# Substitutions in a minibinder against a DUF2479 domain-containing protein

A lone lysine stood out in the binding site, a positive charge among mostly small or hydrophobic side chains. It lay near one end of a β-strand in the target, a DUF2479 domain-containing protein from Eubacteriales.

Target sequence: MKINEIKALDYQTDGDLLTIPFAETSVEAVLALDSAVLTVKTDAGDPVEVLAGYALKTATVAAADPTSVTAVYTRAVDGTAAALDTISARLVESEKENKLLKAQVSAATERSDFIEDCIAEMAVQVYNDEV

Starting minibinder, 68 residues: SRAALDALRLIGVNYVEEEGTKDSFAHVLTDEEMAEVLRKDYVFIRAAGRPVLMVYDPDTDEVTFYVN

The predicted pose of the binder on its target:
């Protein structure tokens, strides 16, 4: 899975704490990650879930393996965190709908282009048959 | 703090050593966590544009970055 474009092995919540074992990354990338909205994605990049209202507390890395970074986030237990949860859920649904709509438009465009080609070909035949 | 800076070089973090205070991180750590950090090699740095307390544990060879 990926979280905000960084490969993650998993994520685990325990009360107000969120633990993410990131992989194939660096501690700098984890420190720079904007955690107000954490979007969980499949490896293909499809959004599955949104984790909002978290702030990074710690990042831990073994010196021998600097590409595996374990991040621990804390969740604010105030109205701002609840508002962010609501907005983030709407964003995930909107992203899913946008992806589906784009695929539908692309398919419709391909069908329309094919019909336009058929109409142009018939128009040429009509023109050639004129008196 | 020298061991902490050597660990930063080994993992390849771009940083600027920054004057920090234990009080500025008191809201992130419990009193017990702060006491444990103070017994280890640590350094106050700025990394990725944010103030960070970096702690190196030579027993585990792990680096922990506490974010303010």

All structures were predicted by computer, and all outcomes were calculated from their interfaces rather than measured.

In the starting model, the binder's third strand paired with the target strand, forming backbone hydrogen bonds to target Lys57, Ala59, Val61 and Ala63. Other binder residues met a helical patch made of target Val27, Glu28, Leu31 and Ala32. Each round applied substitutions to the template, the best design up to that point, and was judged against it.

## Round 1: Asn14Arg/Ala48Ser/Phe65Trp/Tyr66Asp

Scoring Asn14Arg/Ala48Ser/Phe65Trp/Tyr66Asp suggested far poorer binding. In the template, binder Asn14 hydrogen-bonded to target Glu28, and binder Ala48 rested against target Leu31 and Ala32. On the binder's third strand, Phe65 covered target Val27 and Ala59, while Tyr66 lay on target Thr58.

The variant could not be placed reliably on the target. A bulkier ring and more polar side chains may have spoiled the fit, but no single substitution could be blamed. The template was kept.

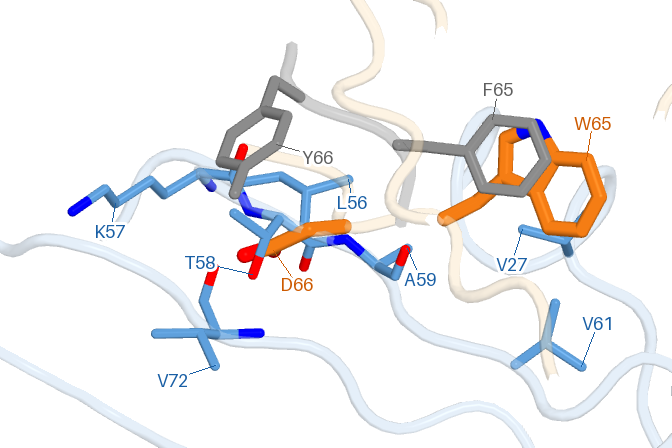
Phe65Trp/Tyr66Asp overlaid on the earlier pose, with old side chains gray, new ones orange and target residues, including Val27, Thr58 and Ala59, blue. Dashes in these pictures mark polar contacts in a single prediction; the text counts only contacts that most of the models share.

## Round 2: Glu17Leu/Ser24Glu

Glu17Leu/Ser24Glu: essentially no change in predicted binding. Binder positions 17, in a loop, and 24, in the second helix, made no lasting contact with the target before or after, which probably explained their tolerance of altered charge. Binder Val28 gained packing against target Lys57 without evident benefit, and neither substitution was retained.

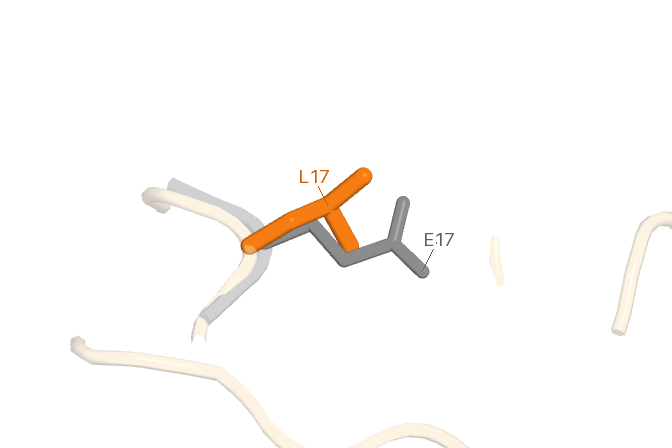
Glu17Leu, with no target residue near enough to be drawn.

## Round 3: Ile11Glu/Val13Ala/Asp61Gly/Phe65Ile

Had Ile11Glu/Val13Ala/Asp61Gly/Phe65Ile been adopted, the target would, by prediction, have been held about equally tightly. Ile11Glu, in the first helix, gave up packing on target Ala63 and Pro66, and Val13Ala lost target Val27. Binder Asn14 also let go of target Glu28.

However, binder Gly61 and Ile65 preserved the strand's backbone bonds, and Ile65, still hydrophobic, covered target Val27 and Ala59. New packing of binder Leu8 on target Val61 and binder Leu10 on target Glu28 may have offset the losses. The template was unchanged.

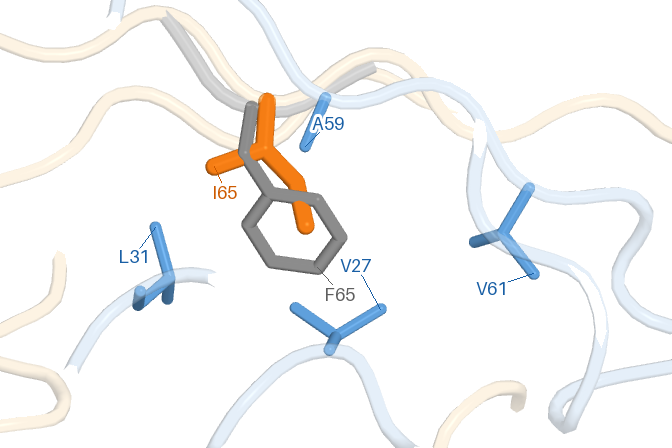
Phe65Ile beside target Val27, Leu31, Ala59 and Val61.

## Round 4: Asn14Thr

For Asn14Thr, the predicted outcome was no appreciable change in affinity. At this loop position, threonine lost asparagine's packing on target Glu28 but maintained the hydrogen bonding. Its hydroxyl, like an amide, can donate to a carboxylate, so it appeared an adequate replacement. It was not carried forward from this round.

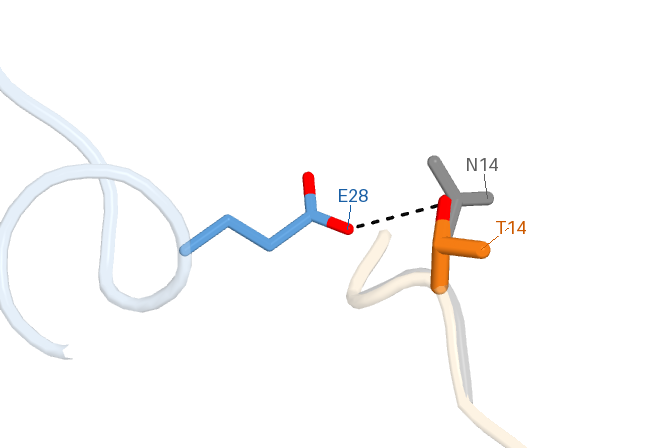
Asn14Thr beside target Glu28.

## Round 5: Glu33Trp/Asp61Trp/Thr64Leu/Tyr66Leu

What Glu33Trp/Asp61Trp/Thr64Leu/Tyr66Leu did to modelled binding was reduce it greatly. Glu33, in the binder's third helix, had formed a salt bridge with target Lys57, and binder Asp61 had bonded through its backbone to target Ala63. Binder Thr64 had hydrogen-bonded to target Thr60 and, with binder Tyr66, packed against target Thr58.

No dependable complex emerged. Tryptophan cannot form a salt bridge and leucine has no hydroxyl, so lost polar pairing was one plausible cause. The variant was discarded.

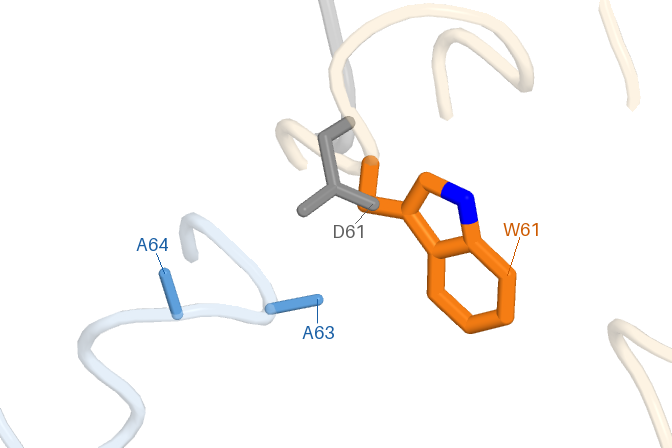
Asp61Trp overlaid on the earlier pose, near target Ala63 and Ala64.

## Round 6: Ala3Phe/Val43Leu/Asp61Gly

Ala3Phe/Val43Leu/Asp61Gly in the binder was expected to raise affinity. Binder positions 3, in the first helix, and 43, in the first strand, stayed out of regular contact with the target. Binder Gly61 retained the backbone bond to target Ala63, which requires no side chain, while binder Ile11 lost contact with target Pro66.

These contacts did not explain the gain, and no substitution could be credited alone. The variant became the template.

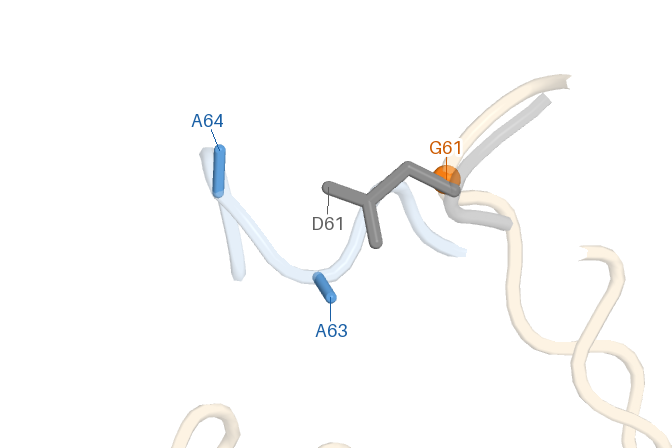
Asp61Gly beside target Ala63 and Ala64.

## Round 7: Glu33Lys/Val63Gln/Thr64Ile/Phe65Val

Evaluation of Glu33Lys/Val63Gln/Thr64Ile/Phe65Val predicted much poorer binding. With no trustworthy pose, causes could only be inferred from the template. Glu33Lys put a positive charge where target Lys57 had found a negative partner, and Thr64Ile removed the hydroxyl available to target Thr60. Val63Gln set a polar group opposite target Val61, while Phe65Val shrank the cover over target Val27 and Ala59. None was kept.

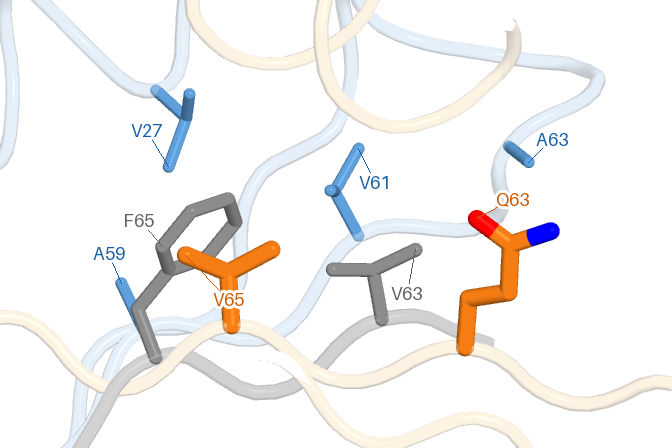
Phe65Val/Val63Gln overlaid on the earlier pose, near target Val27, Ala59, Val61 and Ala63.

## Round 8: Gly61Met/Val63Trp

Gly61Met/Val63Trp: about the same computed binding. Both side chains grew considerably, yet binder Met61 and Trp63 preserved the backbone bonds to target Ala63 and Val61, respectively. These positions thus seemed to act chiefly through the main chain.

Binder Glu62 gained packing on target Ala62, whereas binder Ile11 lost target Val61 and binder Thr64 lost its bond to target Thr60. The template stood.

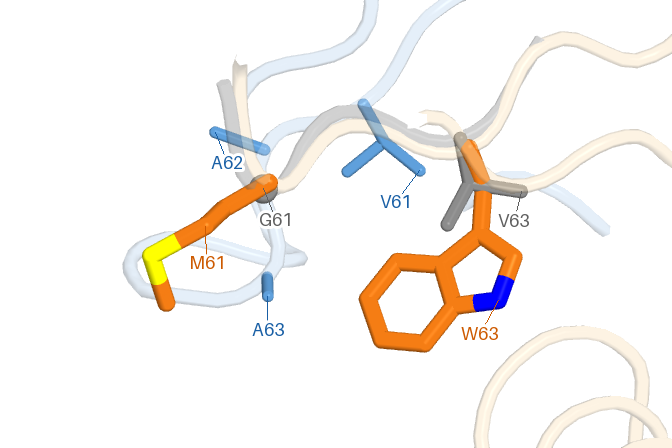
Val63Trp/Gly61Met beside target Val61, Ala62 and Ala63.

## Round 9: Ile11Glu/Val63Ala/Phe65Ile

With Ile11Glu/Val63Ala/Phe65Ile in place, the target was predicted to be held more weakly. In this template, binder Ile11 lay against target Val27 and Val61, and glutamate made no lasting contact. Binder Ala63 and Ile65 kept their backbone bonds, although Ile65 packed on target Val27 and Leu31 instead of Val27 and Ala59. Binder Asn14 lost its hold on target Glu28, and binder Glu62 gained target Ala62.

A charge suits a pair of valines poorly, but Ile11Glu and Phe65Ile had both been tolerated in round 3. Any cost therefore probably depended on the surrounding residues. The variant was set aside.

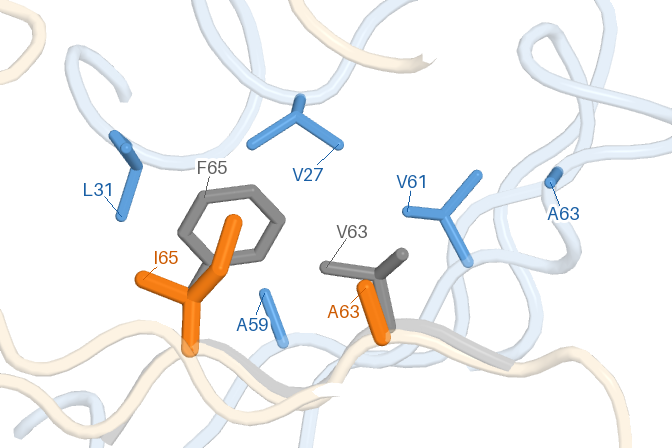
Phe65Ile/Val63Ala beside target Val27, Leu31, Ala59, Val61 and Ala63.

## Round 10: Glu33Gln/Ala48Ser/Glu62Arg/Tyr66Lys

The predicted outcome of Glu33Gln/Ala48Ser/Glu62Arg/Tyr66Lys was a large loss of affinity. No convincing bound arrangement was found. The substitutions neutralized the partner of target Lys57 and placed positive charges at strand positions that had touched target Thr60 and Thr58. Repulsion from the lysine may have contributed, as may a serine hydroxyl beside nonpolar target Leu31 and Ala32. The template was retained.

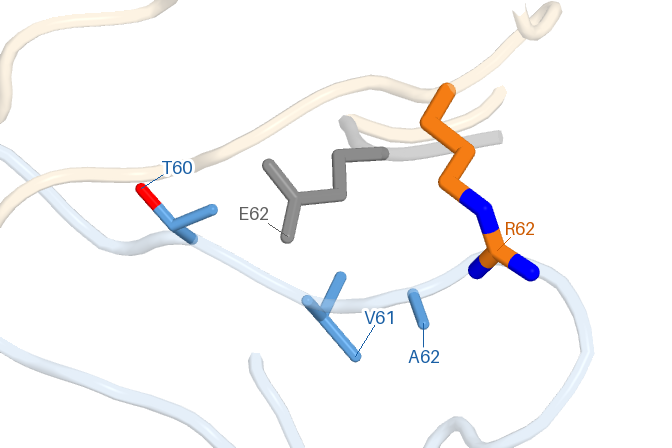
Glu62Arg overlaid on the earlier pose, near target Thr60, Val61 and Ala62.

## Round 11: Ile11Thr/Glu33Val/Val67Ile

Relative to the template, Ile11Thr/Glu33Val/Val67Ile reduced predicted binding. The smaller, more polar binder Thr11 lost target Val27 and Val61, and Glu33Val removed the salt bridge. At the end of the third strand, binder Ile67 kept valine's contacts with target Leu56 and Lys57 and also reached target Leu31.

The lost interactions may have outweighed the new one, although the binder also sat differently on the target, which blurred the comparison. The substitutions were dropped.

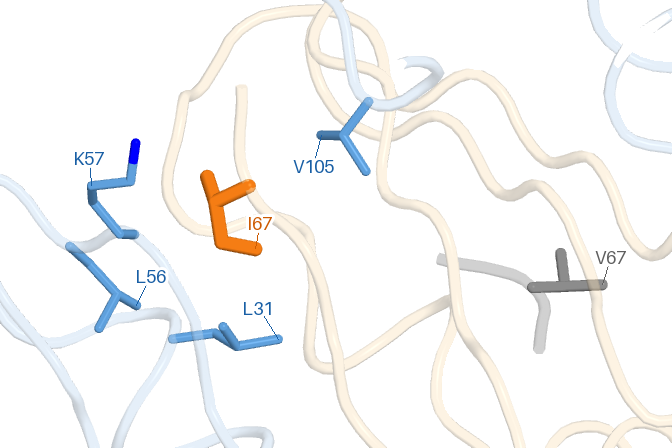
Val67Ile, with the old binder overlaid on the new pose, near target Leu31, Leu56, Lys57 and Val105.

## Round 12: Arg50Lys/Gly61Asn

Arg50Lys/Gly61Asn was expected to leave affinity essentially intact. On the binder's second strand, Lys50 reproduced arginine's hydrogen bond to the backbone of target Leu31, suggesting that either long, positive donor would serve. Binder Asn61 kept the backbone bond to target Ala63. Extra packing of binder Glu62 on target Ala62 and binder Phe65 on target Leu31 brought no clear advantage, and the template remained.

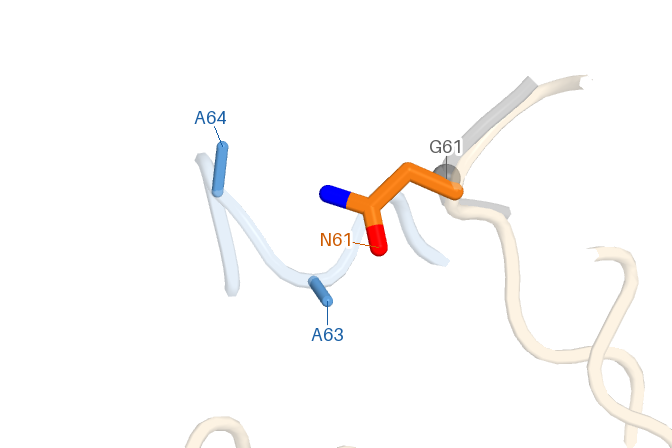
Gly61Asn beside target Ala63 and Ala64.

## Round 13: Leu10Met/Asn14Thr/Leu38Glu/Val52Thr

Scoring Leu10Met/Asn14Thr/Leu38Glu/Val52Thr suggested better binding. In the binder's first helix, Leu10 had only grazed target Ala63, whereas the longer, flexible methionine settled against it. Binder Thr14 kept only a marginal contact with target Glu28, and Val52Thr, on the second strand, lost a faint one with target Leu31. Binder position 38, in the third helix, remained outside the interface.

Methionine's nonpolar packing was a plausible contributor, though it was never tested alone. All four substitutions entered the template.

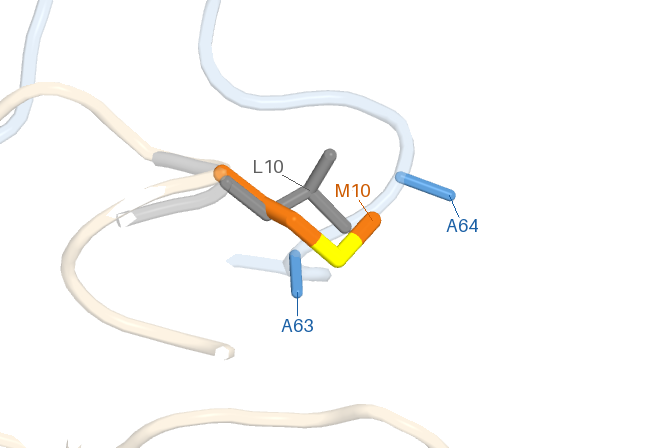
Leu10Met beside target Ala63 and Ala64.

## Round 14: Ala7Tyr

Ala7Tyr: a worse binder, by prediction. Alanine, in the first helix, had merely brushed target Ala63, while tyrosine packed against it and hydrogen-bonded to its backbone. Binder Glu62 also gained target Ala62. However, binder Met10, Ile11 and Val28 lost their packing on target Ala63, Val61 and Lys57, respectively.

The large ring apparently made its own contacts at the expense of more useful ones, and alanine was kept.

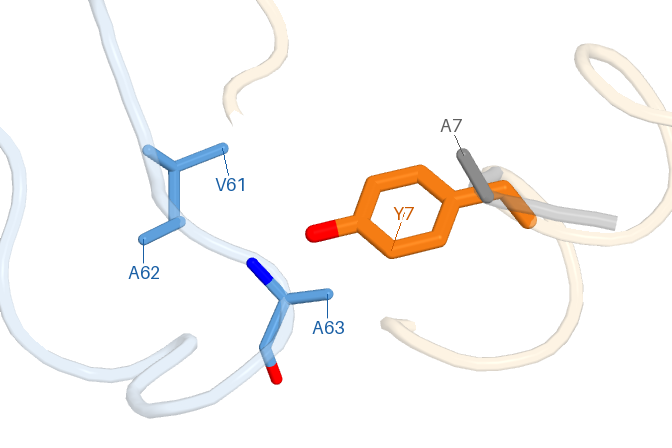
Ala7Tyr beside target Val61, Ala62 and Ala63.

## Round 15: Thr14Ser/Ala48Ile/Glu62Tyr/Phe65Glu

Adopting Thr14Ser/Ala48Ile/Glu62Tyr/Phe65Glu was predicted to leave the target far more weakly held. The variant had no reliable placement. Phe65Glu put a carboxylate where a ring had covered target Val27 and Ala59, and burying charge there would probably be costly. Ala48Ile may have crowded target Leu31 and Ala32. Neither effect could be separated from the changes beside target Glu28 and Thr60 at binder positions 14 and 62. The template was unchanged.

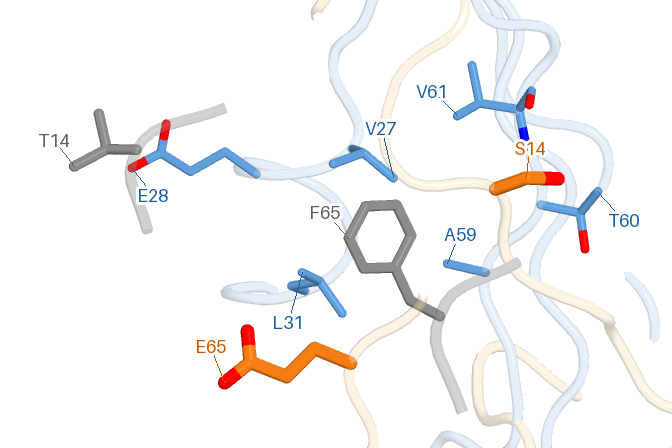
Phe65Glu/Thr14Ser overlaid on the earlier pose, near target Val27, Glu28, Leu31 and Ala59.

## Round 16: Val37Leu

For Val37Leu, the predicted outcome was a gain of affinity. Neither side chain, in the binder's third helix, made persistent contact with the target, so the contacts offered no explanation. Leucine favors helices more than β-branched valine does, and it may have steadied the binder's fold. The substitution was carried forward.

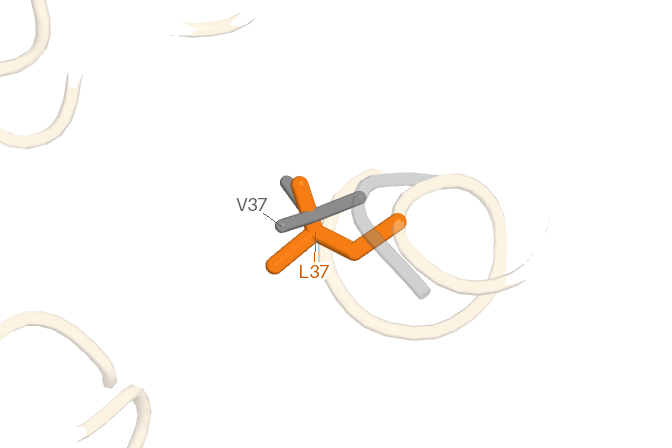
Val37Leu, with no target residue close enough to appear.

## Round 17: Lys22Leu/Val63Ala

What Lys22Leu/Val63Ala did to computed binding was improve it. Binder position 22, in the second helix, stayed off the interface, and binder Ala63 retained the backbone bond to target Val61. Elsewhere, binder Ile11 gained packing on target Ala63, as did binder Phe65 on target Ala59.

The smaller alanine may have let its neighbors settle closer, but it had also been part of the poorer variant in round 9, and its effect was never isolated. Both substitutions were kept.

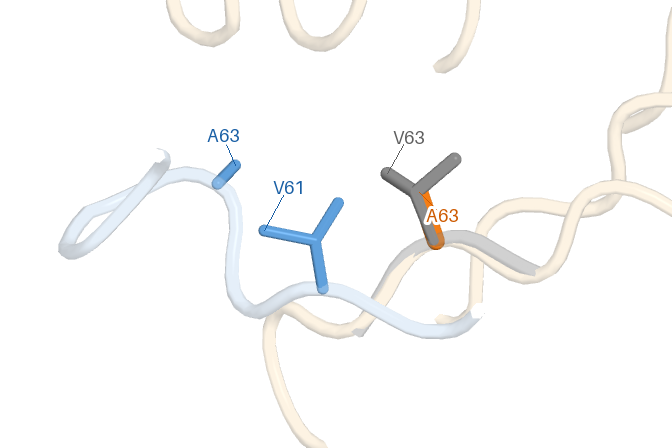
Binder Val63Ala beside target Val61 and Ala63.

## The final design and the target's preferences

The best design came from round 17 and was predicted to bind far better than the start, with a confidently modelled interface. It carried Ala3Phe/Leu10Met/Asn14Thr/Lys22Leu/Val37Leu/Leu38Glu/Val43Leu/Val52Thr/Asp61Gly/Val63Ala.

Final sequence: SRFALDALRMIGVTYVEEEGTLDSFAHVLTDEEMAELERKDYLFIRAAGRPTLMVYDPDTGEATFYVN

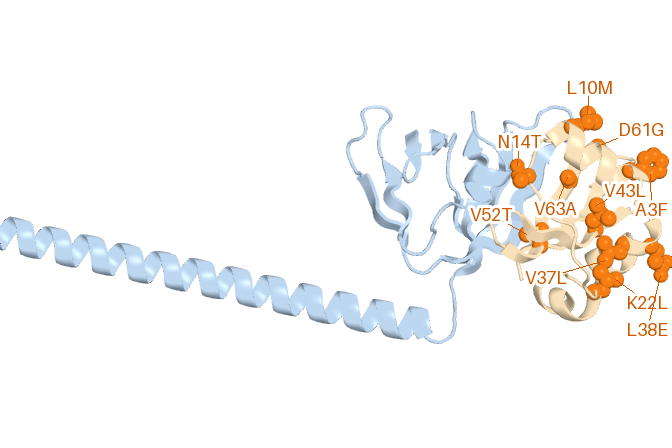
The final complex, with the target pale blue, the binder pale orange and side chains that differ from the start as orange spheres.

The predictions favored a binder strand paired with the target's through the backbones of binder positions 61, 63, 65 and 67. Positions 61 and 63 tolerated varied side chains, with glycine and alanine in the best design. Position 65 suited phenylalanine, or in one setting isoleucine, over target Val27 and Ala59, and binder Val67 covered target Leu56. Between them, binder Glu62, Thr64 and Tyr66 met target Thr58 and Thr60.

Around the strand, the models favored hydrophobic binder Met10 and Ile11 near target Val61 and Ala63, alanine at binder positions 7 and 48, and a long hydrogen-bond donor at binder position 50 for the backbone of target Leu31. Binder Leu37 helped from outside the interface.

The predictions argued against a bulky ring at binder position 7. They also counselled caution in removing binder Glu33, although its salt bridge was not among the final contacts and it was never changed alone. Above all, they disfavored replacing several contact residues together when these included binder Glu62, Thr64 or Tyr66, since every such variant lost a reliable pose.